Q: A glutamate on one of the target's helices accepts hydrogen bonds from a nanobody's CDR2 backbone. The target is the B5 domain of the phenylalanine--tRNA ligase beta subunit from Bacillus cereus.

Its sequence is: VQERTVSVTAEKVNRVLGTNISASEMGTMFTNLKFPFTEVEGTFHVNVPARRPDITISEDLVEEVGRLYGYDHIPV

The starting nanobody is: EVQLVESGGGLVQPGGSLRLSCAASGFTFRFSYMSWVRQAPGKGLEWIGRIRILGKTDYNPSLKSLVTISRDNSKNTLYLQMNSLRAEDTATYYCAREDVGKPMYYIGPDALDYWGQGTTVTVSS

Predicted complex (target, then binder):
């Protein structure tokens, strides 16, 4: 499996998850995943490393953002 | 505290079906990837599969035809449906939460940070 670029917008992430994550916060999440990216006006072009063959489409990135969001916002 | 409690295990005849449940508490279930793992007597751990937050599933290819993982986020419950059970499916079945801190896709027990106590399934006539 080769590394690949997967794109997603902040708007799509928030719409699907029902969240209000800022583009800045979303960039931090990709950095925490160790995924290099570029961002232009809320659109992220994310370099997904070969170690993550499970992430191939934008919906997979939505899932990853959601799981990091849940970690940072766990209600107890 | 994070708690995972499996239920639904028991004795079942070959060819039978069972649905296992895992009640989750102490974390935001709807934003967690969840897995099922089993351990047959005297054997190592075998990963069964996982379910992502929006319901996409990834299965161990050797078990894919036998199992279905689902979740009910309104009940904080993870399910494992098993069909056409065989004696070799006798095992303790565990539910577990995927560790968000792992940097790579990983099918194995060290990708899982919290585990239930397990429920025992025995397939025997």
């Amino acid at each position: 499996v080769q590394e690949r670029t997967v794109s997603v917008t902040a708007e799509k992430v928030n719409r699907v998850l029902g969240t209000n994550i800022s583009a800045s916060e979303m960039g931090t999440m990709f950095t925490n995943l160790k995924f290099p990216f570029t961002e232009v006006e809320g659109t992220f072009h994310v370099n997904v490393p070969a170690r993550r063959p499970d992430i191939t489409i934008s919906e997979d990135l939505v899932e990853e953002v959601g799981r990091l969001y849940g970690y940072d916002h766990i209600p107890v | 505290e994070v708690q995972l409690v499996e239920s639904g295990g028991g004795l079942v005849q070959p060819g039978g079906s069972l649905r296992l449940s895992c009640a989750a508490s102490g974390f935001t279930f709807r934003f967690s990837y969840m897995s099922w793992v089993r351990q047959a007597p005297g054997k190592g751990l075998e990963w069964i599969g996982r379910i992502r937050i929006l319901g996409k599933t990834d299965y161990n290819p050797s078990l894919k035809s036998l199992v279905t993982i689902s979740r009910d986020n309104s009940k904080n419950t993870l399910y494992l449906q098993m069909n056409s059970l065989r004696a070799e499916d006798t095992a303790t079945y565990y539910c577990a939460r995927e560790d968000v801190g792992k940097p790579m896709y990983y099918i194995g027990p060290d990708a899982l940070d919290y585990w239930g106590q397990g429920t025992t399934v025995t397939v025997s006539s």

How should I read the designs?

A: Every structure and every effect on binding here is computed rather than measured. Each design is compared with the incumbent, the best so far. Mutated residues are always the binder's, and the residues they touch are the target's. Numbering is sequential along each chain, with no antibody scheme.

Q: What does Thr28Ile + Tyr33Phe + Asp99Ser do?

A: Thr28 grazes target Ile74, Asp99 grazes Arg67, and Tyr33 rests against Glu63 and Arg67 while hydrogen-bonding to Glu64. The design ranks higher and becomes the incumbent. In a shifted pose, Ile28 covers Gly70, His73 and Pro75, Phe33 keeps the packing without the hydrogen bond, and Ser99 makes a backbone hydrogen bond to Arg67. Added nonpolar contact may outweigh lost salt bridges to target Asp54 and Asp60, though this design isolates no single mutation.

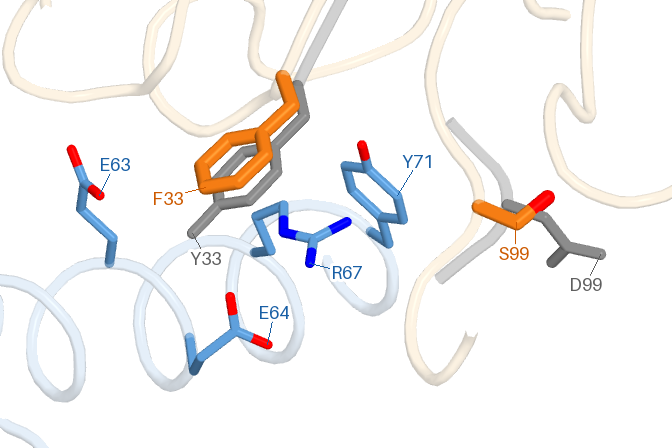
Tyr33Phe and Asp99Ser, with old side chains gray, new ones orange, and target Glu63, Glu64, Arg67 and Tyr71 blue. Each close-up shows one of several predicted models, with close polar atoms joined by dashes; the text goes by what most predictions agree on, which may be fewer bonds.

Q: What about Phe33Gly + Glu98Arg + Met104Gln?

A: Phe33 lies against target Glu63 and Arg67, Glu98 has a backbone hydrogen bond to Tyr71, and Met104 touches Asp54. Predicted affinity is much lower. The pose moves, Arg98 forms salt bridges with Asp54, Asp60 and Glu63, and Gly33 makes a backbone hydrogen bond to Glu63. However, Gln104 has no steady partner and binder Ile28 leaves its patch. The new charge pairs apparently cannot replace the lost packing.

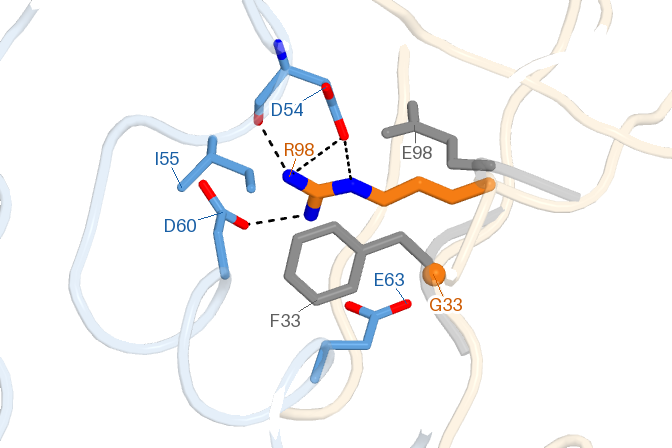
Glu98Arg and Phe33Gly near target Asp54, Asp60 and Glu63, with the old binder laid onto the new pose.

Q: And Phe31Leu alone?

A: Phe31 contacts target Leu17, Thr19, Gly66, Tyr69 and Gly70. The mutation is computed to be favorable and is carried forward. Leu31 keeps Leu17, Tyr69 and Gly70, while binder Arg30 gains a hydrogen bond to the Leu17 backbone. A smaller hydrophobic side chain may let CDR1 settle more comfortably.

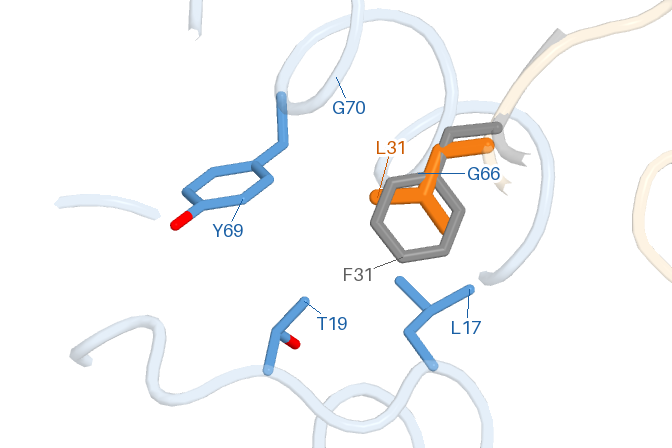
Phe31Leu among target Leu17, Thr19, Gly66, Tyr69 and Gly70.

Q: How does Phe33Ile fare?

A: The Phe33 ring sits on target Glu63 and Arg67. Replacing it makes the modelled interface deteriorate sharply. Ile33 retains Arg67 and adds a backbone hydrogen bond to Tyr71, but loses Glu63. A flat ring probably spans these long side chains better than a branched one can.

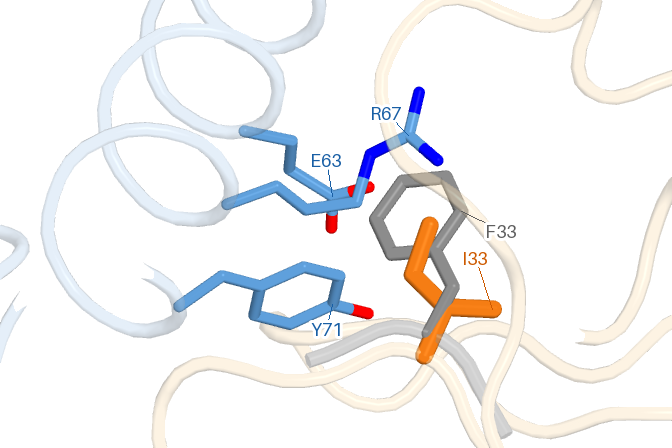
Phe33Ile beside target Glu63, Arg67 and Tyr71.

Q: What happens with Ile28Thr?

A: Ile28 covers target Gly70, His73 and Pro75. This reversion ranks lower. Thr28 reaches only Gly70, suggesting that the larger, nonpolar isoleucine contributes to the first design's gain.

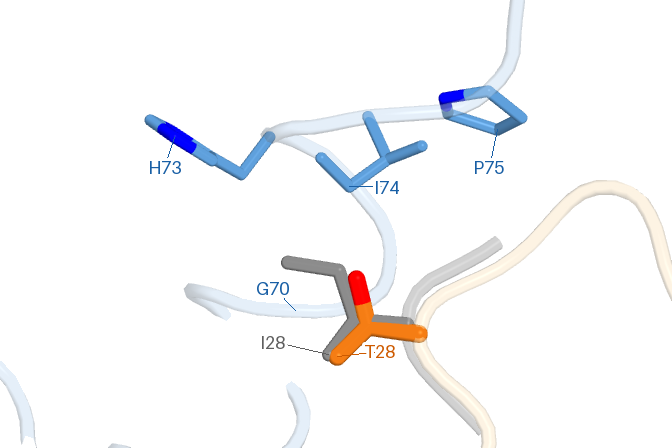
Ile28Thr with target Gly70, His73, Ile74 and Pro75.

Q: And Gly26Ser?

A: Gly26 only brushes target Pro75. Predicted affinity is essentially unchanged, so the incumbent stays. Ser26 is just as peripheral, which probably explains the indifference.

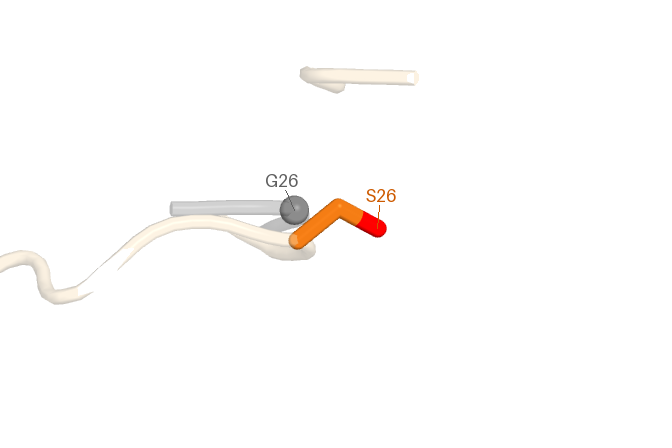
Gly26Ser, with no target residue near enough to draw.

Q: What comes of Leu31Val + Glu98Arg?

A: Leu31 nestles against target Leu17, Tyr69 and Gly70, and Glu98 has its backbone bond to Tyr71. By the model, this design is far less likely to bind. No reliable pose emerges, so contacts cannot explain it. Both designs containing Arg98 fall steeply, but neither tests it alone.

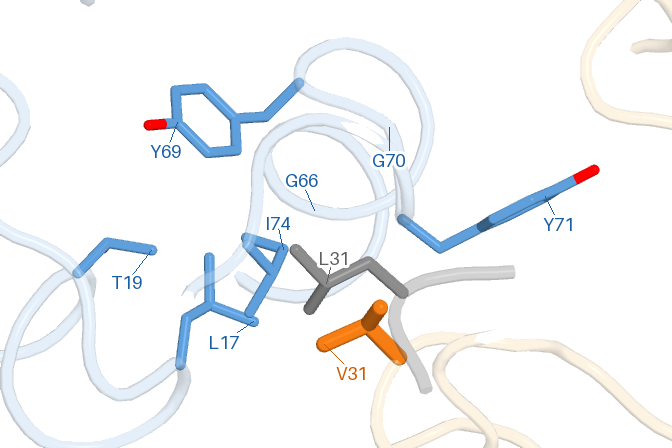
Leu31Val with target residues including Leu17, Tyr69 and Gly70.

Q: How about Ser32Ala + Phe33Tyr + Glu98Asp?

A: Ser32 and Glu98 both engage target Tyr71, and Phe33 lies over Glu63 and Arg67. The combination is computed to be unfavorable. Tyr33 keeps the packing and hydrogen-bonds to Glu63, and Asp98 preserves the backbone bond, but Ala32 hardly reaches Tyr71. That weakened contact may be the cost, although the mutations cannot be separated.

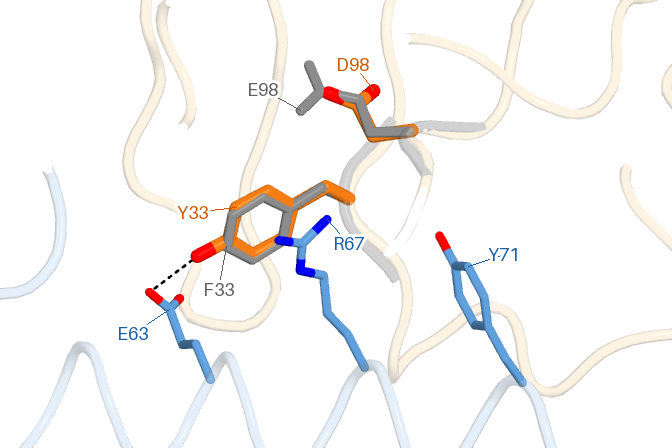
Phe33Tyr and Glu98Asp near target Glu63, Arg67 and Tyr71.

Q: What does Leu31Phe + Arg97Asp + Tyr105Arg give?

A: Leu31 meets target Leu17, Tyr69 and Gly70, Arg97 leans on Tyr71, and Tyr105 on Pro53. The design ranks lower. Phe31 regains Thr19 and Gly66, but Asp97 and Arg105 have no lasting contacts. Binder Ser32 and Glu98 also release Tyr71, with Glu98 pairing with Arg67 instead. The looser hold on Tyr71 plausibly adds to the cost of restoring phenylalanine.

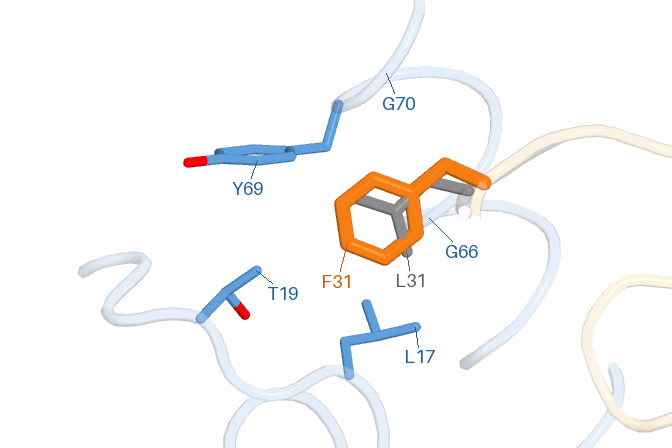
Leu31Phe among target Leu17, Thr19, Gly66, Tyr69 and Gly70.

Q: And Leu54His, in CDR2?

A: Leu54 touches target Val16, Glu59 and Glu63, and its backbone hydrogen-bonds to Glu63, the helix glutamate you mention. Predicted affinity is lower. His54 merely skims Val16 and Glu63, and binder Arg52 loses its Glu63 contact. The more polar ring seems a poor fit for this spot.

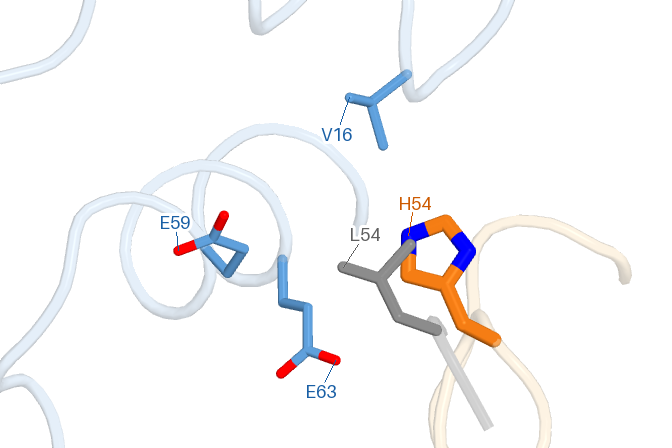
Leu54His beside target Val16, Glu59 and Glu63.

Q: What about Phe27Ile + Leu54Lys?

A: Phe27 grazes target Pro75, while Leu54 sits among Val16, Glu59 and Glu63. Together the mutations are computed to be strongly unfavorable. Ile27 remains marginal. Lys54 keeps Val16, Glu63 and the backbone bond, but loses Glu59 and forms no salt bridge, so nearby acids do not guarantee lysine a partner. Replacing Phe27 might also disturb CDR1, where Ser32 loses target Tyr71.

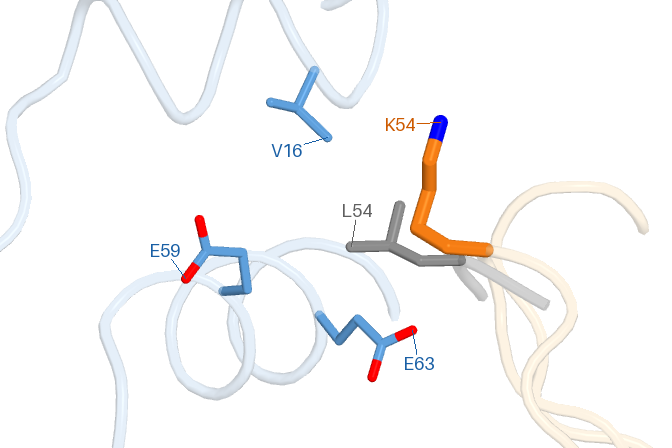
Leu54Lys beside target Val16, Glu59 and Glu63.

Q: How does Glu98Gly + Val100Pro + Gly101Arg turn out?

A: Glu98 bonds to target Tyr71, Val100 rests on Arg67, Leu68 and Tyr71, and Gly101 lightly touches Leu33, Arg51, Arg52 and Glu64. The design ranks about level and is not kept. Pro100 preserves valine's contacts, Gly98 has no steady partner, and Arg101 hydrogen-bonds to Tyr71. New polar contacts may offset packing lost elsewhere on target Gly70 and Tyr71.

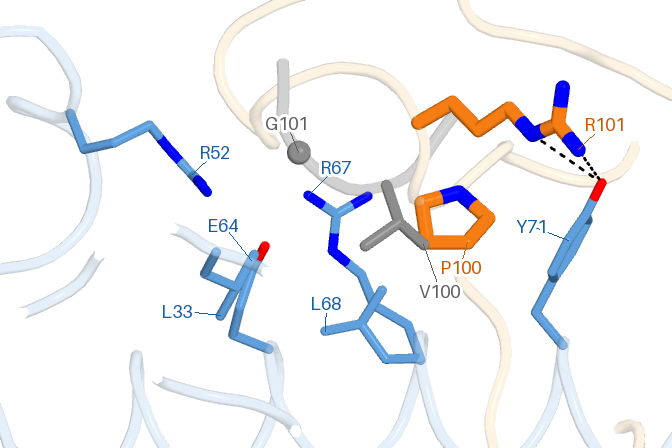
Val100Pro and Gly101Arg with target residues including Arg67, Leu68 and Tyr71.

Q: And Ile28Ser + Arg30Glu?

A: Ile28 covers target Gly70, His73 and Pro75, and Arg30 bonds to the Leu17 backbone. The modelled interface deteriorates. Ser28 scarcely reaches the patch, Glu30 disengages, and binder Leu31 and Ser32 lose Leu17 and Tyr71, respectively. Serine is probably too small, and glutamate's side chain cannot donate arginine's hydrogen bond.

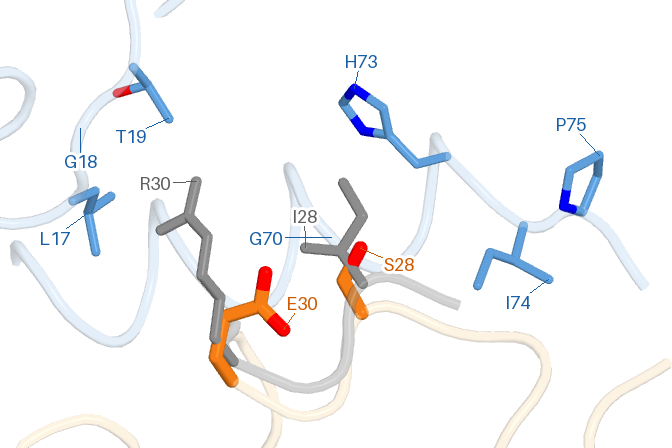
Ile28Ser and Arg30Glu near target Leu17, Gly70, His73 and Pro75.

Q: What does Met104Tyr do?

A: Met104 lies against target Asp54. The model finds binding about as likely as before, and the incumbent stands. Tyr104 keeps Asp54 and adds a backbone-to-backbone hydrogen bond with Arg51, but binder Val100 loses Leu68. Gains and losses appear to cancel.

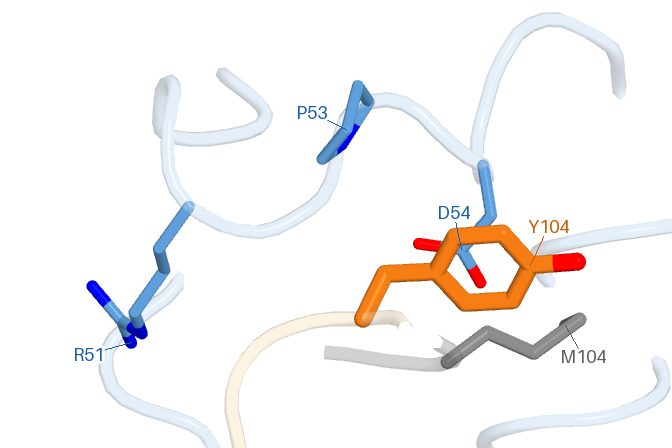
Met104Tyr with target Arg51, Pro53 and Asp54.

Q: How about Lys102Pro + Ile107Val?

A: Lys102 only brushes target Arg52, and Ile107 has no stable contact. Predicted affinity is higher, making this the incumbent. Pro102 just grazes Arg51, and Val107 still has no partner. Elsewhere, binder Arg52 gains a salt bridge to Glu63, and Met104 moves from Asp54 to Arg51. Proline may stiffen CDR3 in a useful shape, but direct contacts do not explain the gain, and neither mutation is tested alone.

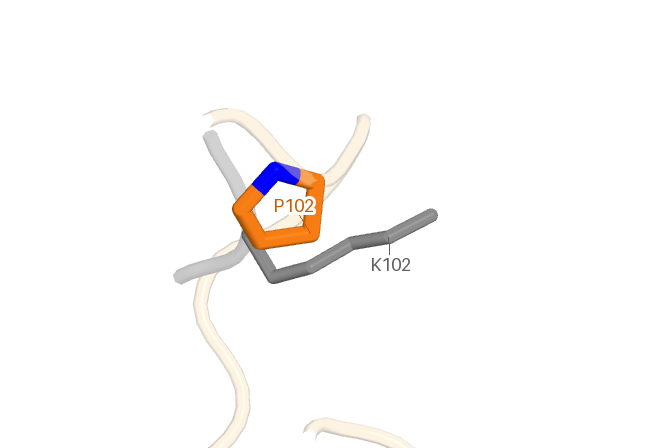
Lys102Pro, with no target residue near enough to draw.

Q: What follows from Ile28Thr + Leu31Phe + Glu98Asp?

A: Ile28 and Leu31 hold their patches around target Gly70, and Glu98 bonds to Tyr71. This design ranks far lower. Thr28 loses steady contact, Phe31 touches only what leucine does, and Asp98 gives up the bond and just brushes Arg67. Each CDR1 reversion undoes a preference seen in isolation, so their costs probably accumulate.

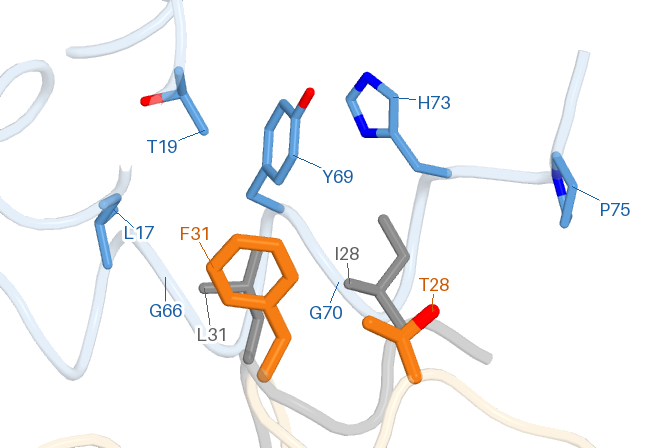
Leu31Phe and Ile28Thr near target Leu17, Tyr69, Gly70, His73 and Pro75.

Q: And Ser32Glu + Pro103Ser?

A: Ser32 sits against target Tyr71, and Pro103 skims Arg51. Binding is less likely, by the model. Glu32 keeps Tyr71 and hydrogen-bonds to its backbone, while Ser103 stays marginal. However, binder Ile28 loses Gly70, Glu98 loses Tyr71, and Tyr105 loses Pro53. The rearrangement may cost more than the new contacts return.

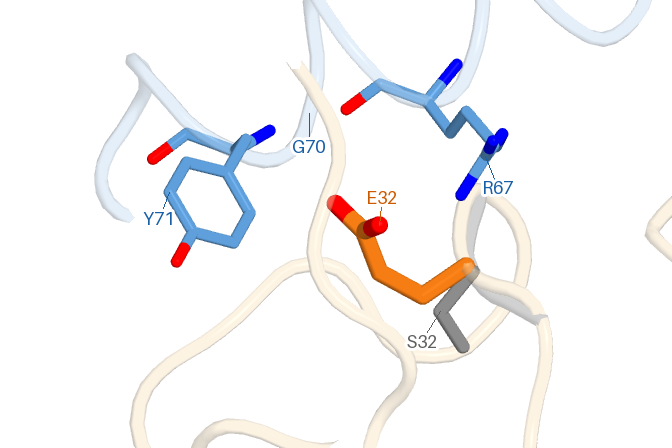
Ser32Glu beside target Arg67, Gly70 and Tyr71.

Q: What happens with Tyr105Gly?

A: In this incumbent, Tyr105 lies along target Arg52, Pro53 and Asp54, with a backbone-to-backbone bond to Arg51. Predicted affinity holds about steady, and the mutation is not adopted. Gly105 retains none of those contacts, which suggests that this part of the interface contributes little despite looking well packed.

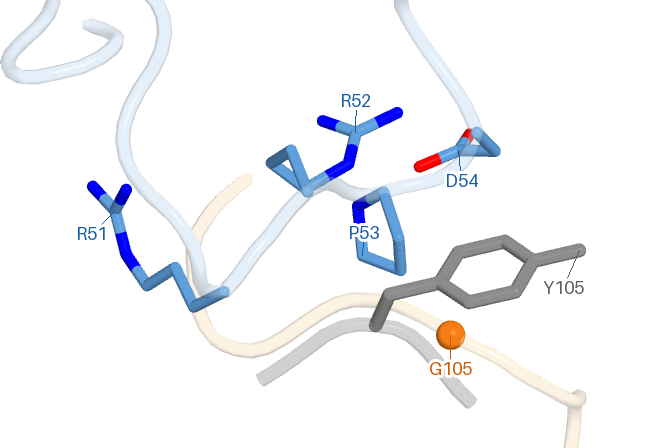
Tyr105Gly with target Arg51, Arg52, Pro53 and Asp54.

Q: And Ile28Leu?

A: Ile28 spans target Gly70, His73 and Pro75. The swap is computed to be unfavorable. Leu28 misses His73, and binder Ser32, Val100 and Met104 also lose packing. Since the two side chains are isomers, shape probably matters here as well as hydrophobicity.

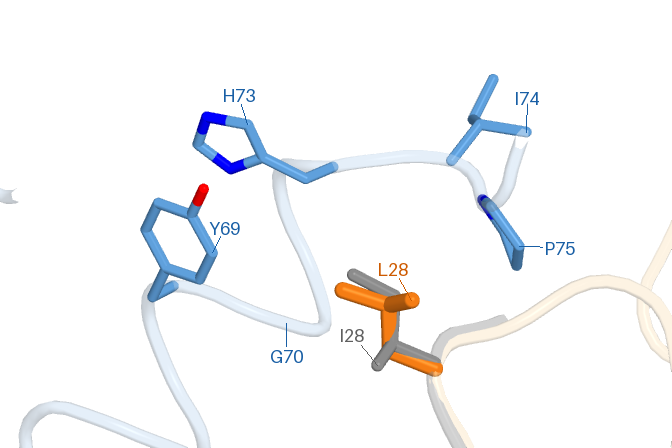
Ile28Leu near target Gly70, His73 and Pro75.

Q: Which design is best overall?

A: It is the one carrying Thr28Ile + Phe31Leu + Tyr33Phe + Asp99Ser + Lys102Pro + Ile107Val. It ranks far higher than the start, and its interface is predicted with confidence.

Its sequence is: EVQLVESGGGLVQPGGSLRLSCAASGFIFRLSFMSWVRQAPGKGLEWIGRIRILGKTDYNPSLKSLVTISRDNSKNTLYLQMNSLRAEDTATYYCARESVGPPMYYVGPDALDYWGQGTTVTVSS

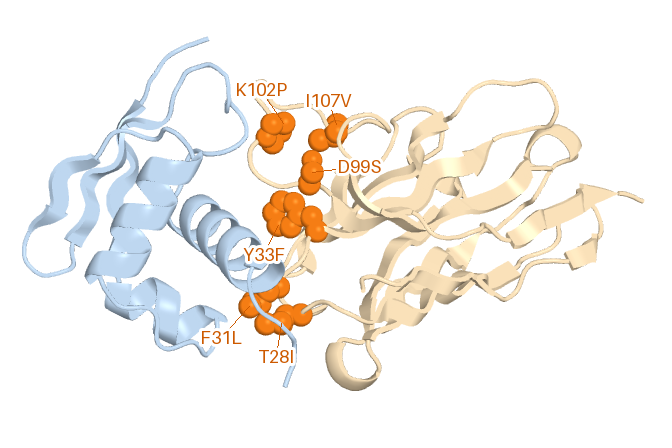
The whole final complex, with the target pale blue, the binder pale orange, and side chains that differ from the start as orange spheres.

Q: What does this target want from a binder?

A: The predictions favor closely fitted nonpolar side chains. In CDR1, that means isoleucine at 28 over target Gly70, His73 and Pro75, leucine at 31 against Leu17 and Tyr69, and phenylalanine at 33 across Glu63 and Arg67. In CDR2, they favor leucine at 54 beside target Val16, with the loop's backbone bonded to Glu63. The best model also surrounds target Tyr71 with binder Ser32, Arg97, Glu98 and Val100, and benefits from Pro102 and Val107 taken together. Binder positions 26, 104 and 105 tolerate the single mutations tried.

The predictions disfavor small polar residues or leucine at 28, phenylalanine at 31, loss of the ring at 33, and histidine at 54. Lysine at 54 and arginine at 98 are suspect too, though seen only in combinations. Extra salt bridges and hydrogen bonds tend not to help when they come at the expense of CDR1's packing.